User: Which surface of the target, a putative fungal peroxiredoxin, does this 84-residue minibinder cover?

Target: MSQEFPCRGSCCSVAPNLPLLPHPRTHIHIMAISKGDTIPSGEFAYVPYTGTDDPKVCGNPSKLSTSSWKGKKVVLFGVPGAFTKGCSERHLPAFVSGASELKGKGVDTIACLATNDMFVQSAWGSVHQVGDNVLMLSDSGLTWLKEAGLTVDLSAVGFGVRSARFAMIIDDLKVAYIGVEDSPSDVNVSSKEAVLAHL

Starting binder: SEIIFVTVRHSEKKGRHFLSLRISLVRFEGGEFKAKSVMIRFEVPESKIEEEFEKLFKIGEKVAEFFKKNGYAVYLLARRKKPQ

Co-folded model of the target and the binder:
């Protein structure tokens, strides 16, 4: 059984001579992914469901390629952080309890994305008894979230750079719906209800 | 401490189109994000969405600049539907 983590590509970074502007307290998010766009290609780390919701049982990490969503309808929602109250009391539980209803409307996969690593995501999913109903995905390198324009810098409140709170419907790799919250405290356009209204 | 989010948004509800400017003072307390917000919101005809969005975004830029000059961390965000 072979386990490989290939590092690909020549790293020819361009180091632009950006002027030292006073920008660290202002972030402009103009180029976020929108309806009609193809999602960025990439991989997420996760731990497949182990058959138990005991959070002390550690599964083996795997990767999920966005190409595996070709031909599928996917609900992907993003959270600023695993184990925070808003994420744990409102956002994730609604998608877990609503998973059958979403799948009954043609959704093949429901996934939760955060910048926490795959082991934190797996443990958080186990605590919420997600089973195999919701995939707990990690973009701890921020690569996919940055390409999608879905990052937010929460360093002023102690979080570092995180996922914005969002939900999207992806149909054959194209965005059919996206709701990104005005602030991390809201669960409105990213709610399970908002997603259901656009299926 | 605290972050100011200035969000300029186009939303659609029951076939009607709205533009809004929201200012949220966000903090993390007691394990959750909390915000106090003010918002202006108005309906626009579909044919005017792009024009009025750009005007409102320029106002958002000035609001963000004001808070930045007063020492806040500030995020100015645009949230819009892609044009058809």
């Amino acid at each position: 059984m072979s386990q490989e983590f290939p590092c690909r590509g020549s790293c020819c970074s361009v180091a632009p001579n950006l002027p030292l502007l006073p920008h660290p307290r202002t972030h402009i998010h103009i180029m976020a992914i929108s309806k009609g766009d193809t999602i960025p290609s990439g991989e997420f780390a996760y731990v497949p469901y182990t058959g138990t919701d005991d959070p002390k049982v550690c599964g083996n990490p795997s990767k999920l390629s966005t190409s595996s969503w070709k031909g599928k309808k996917v609900v992907l929602f993003g959270v600023p952080g695993a184990f925070t109250k808003g994420c744990s009391e409102r956002h994730l539980p609604a998608f877990v309890s609503g998973a059958s209803e979403l799948k009954g409307k043609g959704v093949d996969t429901i996934a939760c994305l955060a910048t926490n690593d795959m082991f934190v995501q797996s443990a958080w999913g186990s605590v919420h008894q997600v089973g195999d109903n919701v995939l707990m995905l990690s973009d701890s390198g921020l690569t996919w979230l940055k390409e999608a324009g879905l990052t937010v810098d929460l360093s002023a409140v102690g979080f570092g750079v995180r996922s914005a709170r969002f939900a999207m419907i992806i149909d054959d790799l194209k965005v059919a719906y996206i709701g990104v919250e005005d602030s991390p405290s809201d669960v409105n356009v990213s709610s399970k209800e908002a997603v259901l209204a656009h299926l | 401490s605290e972050i100011i989010f200035v969000t300029v948004r186009h939303s659609e509800k029951k076939g009607r189109h709205f533009l809004s400017l929201r200012i949220s003072l966000v903090r993390f307390e007691g394990g959750e994000f909390k915000a106090k917000s003010v918002m202006i919101r108005f309906e626009v005809p579909e044919s005017k969405i792009e024009e009025e969005f750009e005007k409102l975004f320029k106002i958002g830029e000035k609001v963000a600049e004001f808070f930045k000059k007063n020492g806040y961390a500030v995020y100015l965000l645009a949230r819009r539907k892609k044009p058809q």

Model: It covers the target's strand around H27, the stretch from V152 to F159, the segment from V180 to S185, and a patch near K85. All structures and effects here come from predicting and comparing complexes, not from measurement. Each variant is judged against the parent sequence, the best design up to that point.

User: What do V26I in binder strand 2 and L77H in strand 4 do?

Model: The variant comes out level in the prediction. Isoleucine rests against target P184 just as valine does. Histidine gives up leucine's contact with target H29 and only grazes I30, while binder R80 gains target M31. Neither substitution is kept.

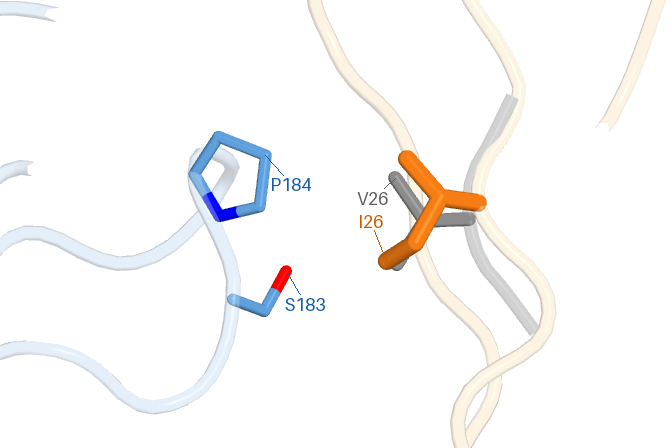
V26I beside target S183 and P184, with the old side chain gray, the new one orange and target residues blue. Dashes in these pictures mark polar contacts in a single prediction; only those that persist from model to model count as bonds in the text.

User: And F28V in strand 2 with A35V in strand 3?

Model: This pair is predicted to bind worse. In the parent sequence, F28 lies against target T84, V157 and F159, and A35 skims S183 and S185. Losing the aromatic ring may be the cost, but the variant cannot be placed reliably, so its contacts are unknown.

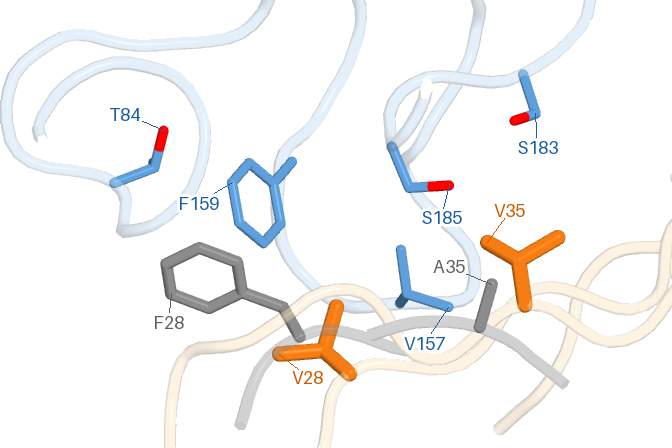
F28V and A35V with target T84, V157, F159, S183 and S185.

User: What about K68A in the binder's helix?

Model: Predicted binding is essentially unchanged, and the parent sequence stays. Lysine only brushes target T26, and alanine makes similarly faint contact with H23 and T26.

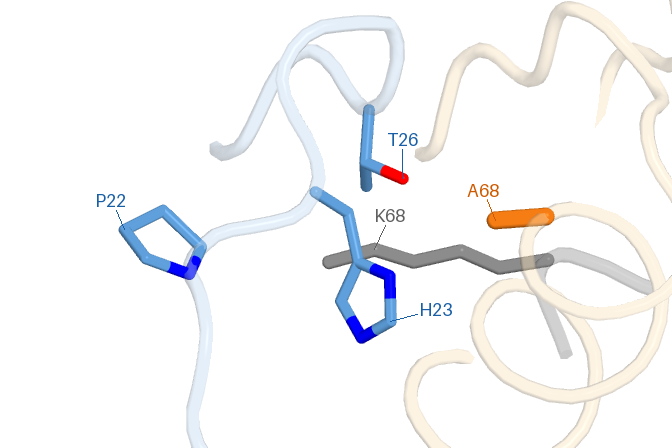
K68A near target P22, H23 and T26.

User: How does Y75N in strand 4 fare?

Model: It comes out far ahead in the prediction and becomes the parent sequence. Tyrosine leans on target H27, whereas asparagine sits against V152 and D153 and hydrogen-bonds to the D153 backbone. The small amide probably ties this strand to a second part of the target, outweighing the lost contact between binder F28 and target T84.

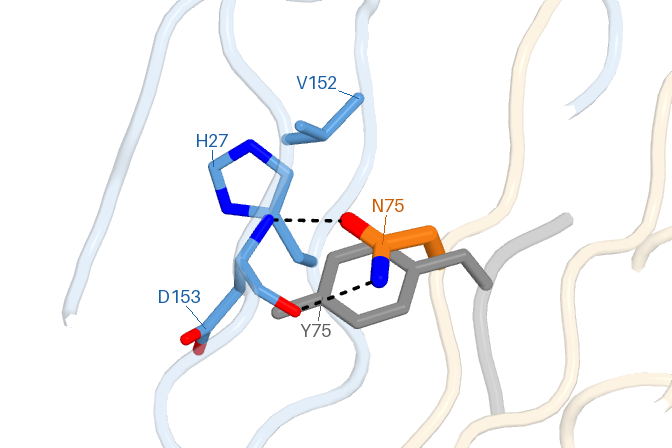
Y75N with target H27, V152 and D153.

User: What happens with F33L in strand 3 and R80K in strand 4?

Model: Together they are predicted to weaken binding. F33 spans target L154, F159, P184 and S185, while leucine retains only F159 and P184. Lysine loses arginine's contact with target M31, and binder G31 loses its backbone hydrogen bond to target K85. Poorer coverage of the hydrophobic patch is a plausible cause, though either substitution could be responsible.

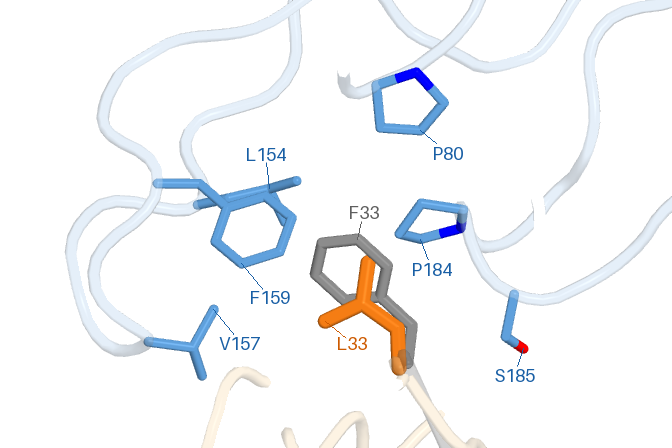
F33L among target P80, L154, F159, P184 and S185.

User: Suppose I3V in strand 1 is combined with K68A?

Model: That variant is more likely to bind, by the model, and both substitutions carry forward. Valine loosens isoleucine's contacts with target L154, A156 and V157, while A68 now meets target H23. Binder F28 trades target V157 for T84. K68A alone is neutral in an earlier parent sequence, which hints at a role for I3V without isolating it.

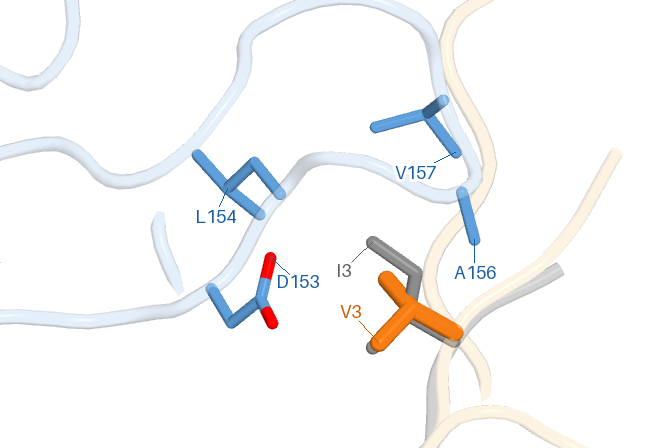
I3V beside target D153, L154, A156 and V157.

User: What does N75M do?

Model: It is predicted to destabilize the complex. Methionine still reaches target V152 and D153 but loses H27, and its side chain cannot donate the hydrogen bond to the D153 backbone. Binder F57 and L76 also lose contact with target I30 and I28, respectively. Since tyrosine too trails asparagine, the site seems to prefer a compact polar group.

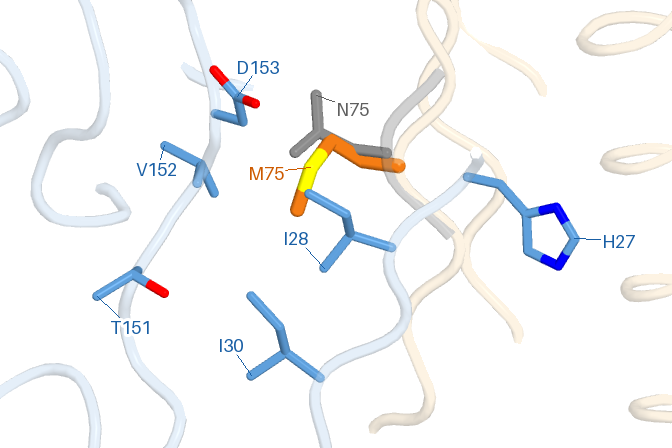
N75M with target H27, I28, I30, V152 and D153.

User: And T7V in strand 1 with K82Q in the C-terminal loop?

Model: The pair is predicted to strengthen binding and joins the parent sequence. Valine stays against target D182 without threonine's hydrogen bond to its backbone. Position 82 exchanges a salt bridge with target D37 and a hydrogen bond with S34 for a hydrogen bond to the V180 backbone. That attachment may suit the tail better, but the two effects cannot be separated.

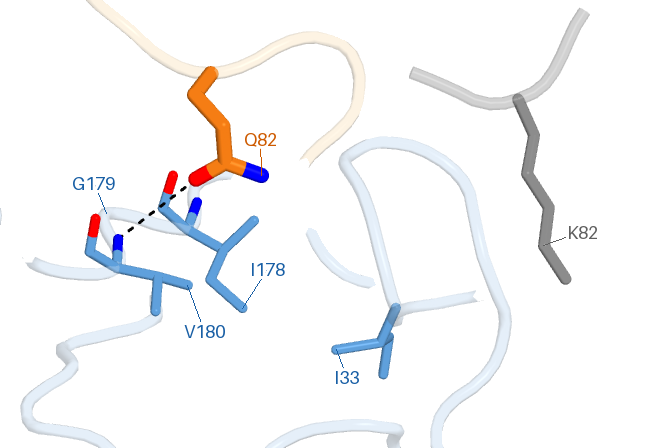
K82Q near target I33, I178, G179 and V180, with the old binder laid onto the new pose.

User: How about F5R in strand 1 with R79I in strand 4?

Model: This variant falls far behind in the prediction. F5 nestles among target V152, L154 and P184; arginine keeps only V152 of these and hydrogen-bonds to the D182 backbone. I79 retains target V180 but loses the hydrogen bond to the G149 backbone. Strand 4's backbone pairing also shifts, losing a bond to target H27 and gaining others at I30 and A32. A charge in a hydrophobic site is probably costly, although R79I may contribute.

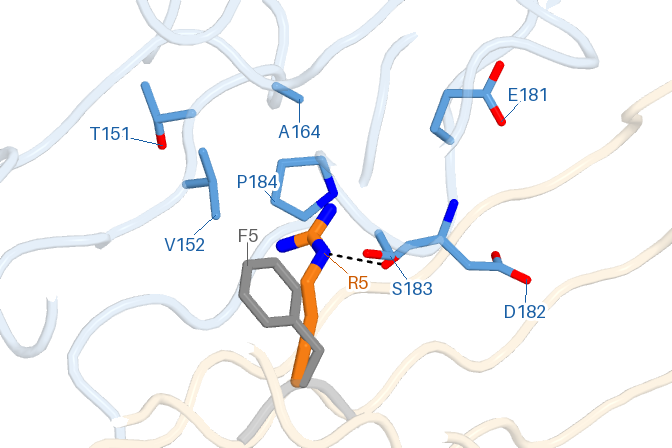
F5R with target V152, D182, S183 and P184.

User: What of F66N in the helix and V74Y in strand 4?

Model: The model finds little difference, so neither is kept. Position 66 has no lasting target contact either way. Tyrosine loses valine's backbone hydrogen bonds with target R25 and H27 and its contact with T26. The contacts do not explain why this is tolerated.

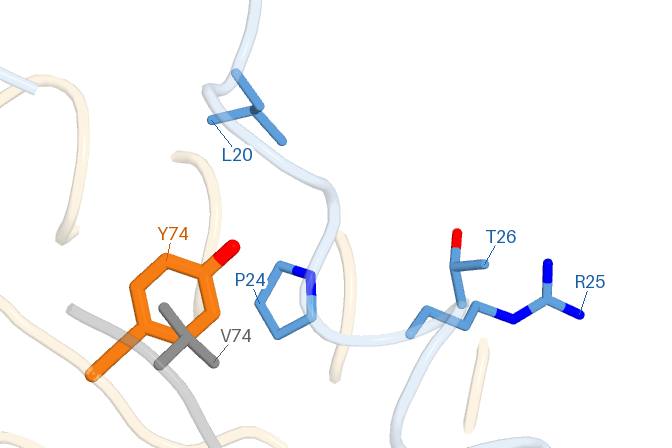
V74Y near target L20, P24, R25 and T26.

User: And E2I near the N-terminus with S24A in strand 2?

Model: By the model, this variant is less likely to bind. Before and after, position 2 merely grazes target A156 and V157, and position 24 grazes S183, so the contacts offer no explanation.

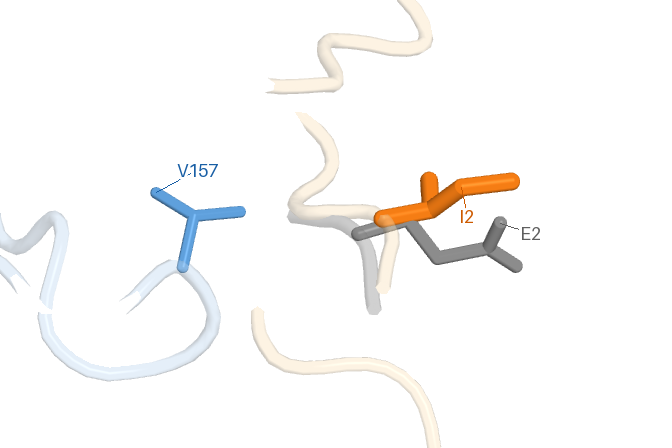
E2I beside target V157.

User: What does K69R in the helix do?

Model: It leaves predicted binding about the same and is not adopted. Lysine makes no consistent contact, and arginine only just reaches target H23.

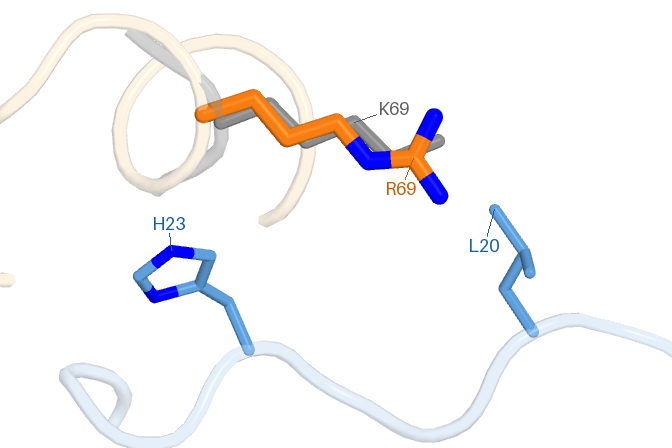
K69R near target L20 and H23.

User: How do S1K and F5V fare together?

Model: They are predicted to weaken binding. Lysine loses the terminal serine's hydrogen bond to the backbone of target A156. Valine only skims target V152 and D182, where phenylalanine fills the space between V152, L154 and P184. This again suggests that position 5 needs hydrophobic bulk, though neither variant there changes it alone.

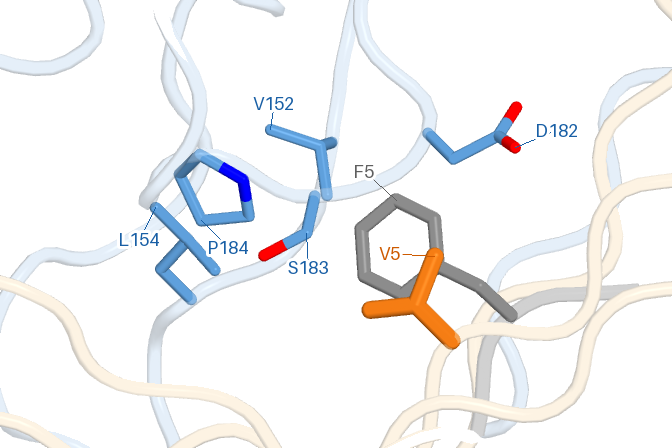
F5V among target V152, L154, D182 and P184.

User: What about A73P, in the loop before strand 4?

Model: It comes out behind in the prediction. Proline presses against target R25 and A156, which alanine hardly reaches, so closer contact does not account for the result. Its rigid ring may constrain the backbone leading into the strand.

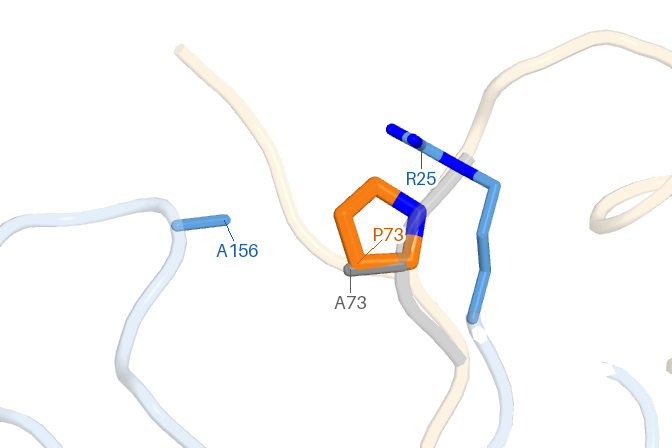
A73P with target R25 and A156.

User: And L76V in strand 4?

Model: This variant is predicted to bind worse. Leucine lies against target I28 while its backbone pairs with H27 and H29. Valine keeps only glancing contacts along that strand, suggesting that the longer side chain helps hold the backbone pairing in place.

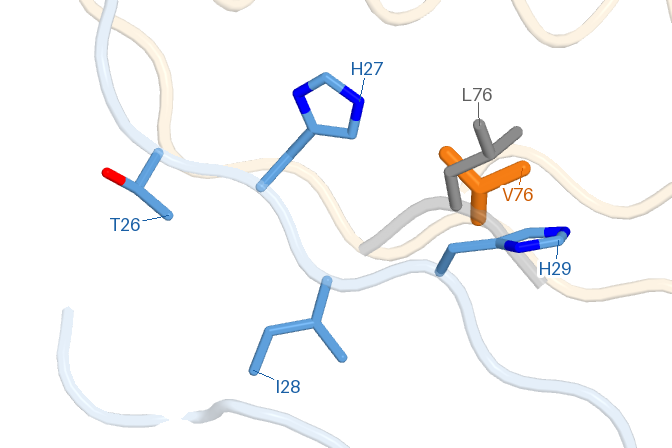
L76V along target T26, H27, I28 and H29.

User: What if A73P comes with N70Q in the helix?

Model: The combination is predicted to destabilize the complex. Neither residue at position 70 engages the target steadily, and proline again sits closer to target A156. Because A73P is unfavorable alone, it is the likelier cause.

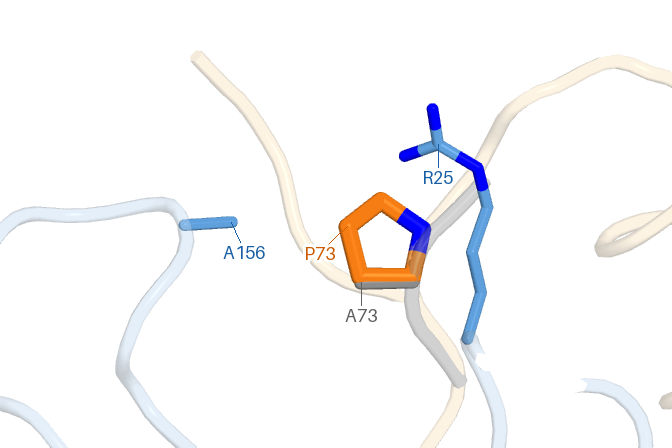
A73P in this variant, with target R25 and A156.

User: How does A68L compare?

Model: It is roughly even in the prediction, so alanine stays. Leucine adds target R25 and T26 to the H23 contact, while binder N75 loses target V152. Extra bulk at this helix position seems to bring no net benefit.

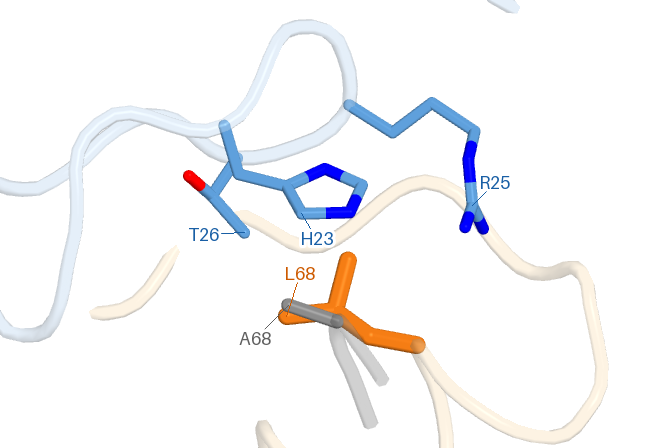
A68L beside target H23, R25 and T26.

User: And G31Y, in the loop before strand 3, with R79S?

Model: The model makes this variant less likely to bind. Tyrosine keeps glycine's backbone hydrogen bond with target K85 and adds packing there. Serine loses arginine's contact with target V180 and its hydrogen bond to the G149 backbone, while binder A78 shifts from target H29 and I30 to A32. Losing arginine's reach may be the cost, but G31Y could share the blame.

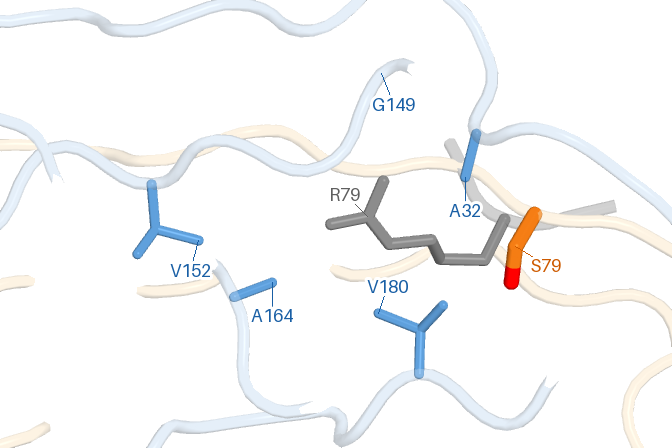
R79S with target A32, G149, V152, A164 and V180.

User: Which design is best overall?

Model: The one carrying I3V, T7V, K68A, Y75N and K82Q, which is predicted to bind far better than the start.

Final binder: SEVIFVVVRHSEKKGRHFLSLRISLVRFEGGEFKAKSVMIRFEVPESKIEEEFEKLFKIGEKVAEFFAKNGYAVNLLARRKQPQ

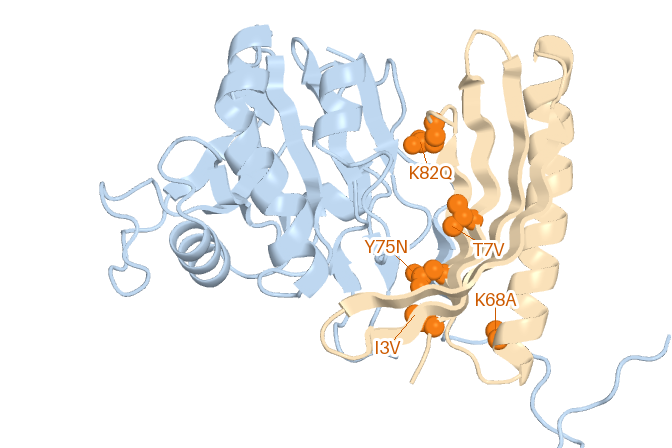
The final complex, with the target pale blue, the binder pale orange and side chains that differ from the start as orange spheres.

User: What does this target want from a binder?

Model: The predictions favor a binder strand paired with target R25 to H29, with leucine at 76 against I28 and a compact asparagine at 75 bonding to the D153 backbone. Single substitutions support both choices.

Paired substitutions suggest, less firmly, phenylalanines at binder positions 5, 28 and 33 to cover target V152, L154, F159 and P184, and a long arginine at 79 to reach G149. Valines at 3 and 7 and a glutamine at 82, bonded to the target's V180 backbone, belong to favored combinations. Binder R9 and R22 form modelled salt bridges with target D182, though no variant tests them.

The predictions disfavor tyrosine or methionine at binder position 75, valine at 76 and proline at 73. They probably also disfavor shrinking those phenylalanines, shortening R79 or placing a charge at position 5.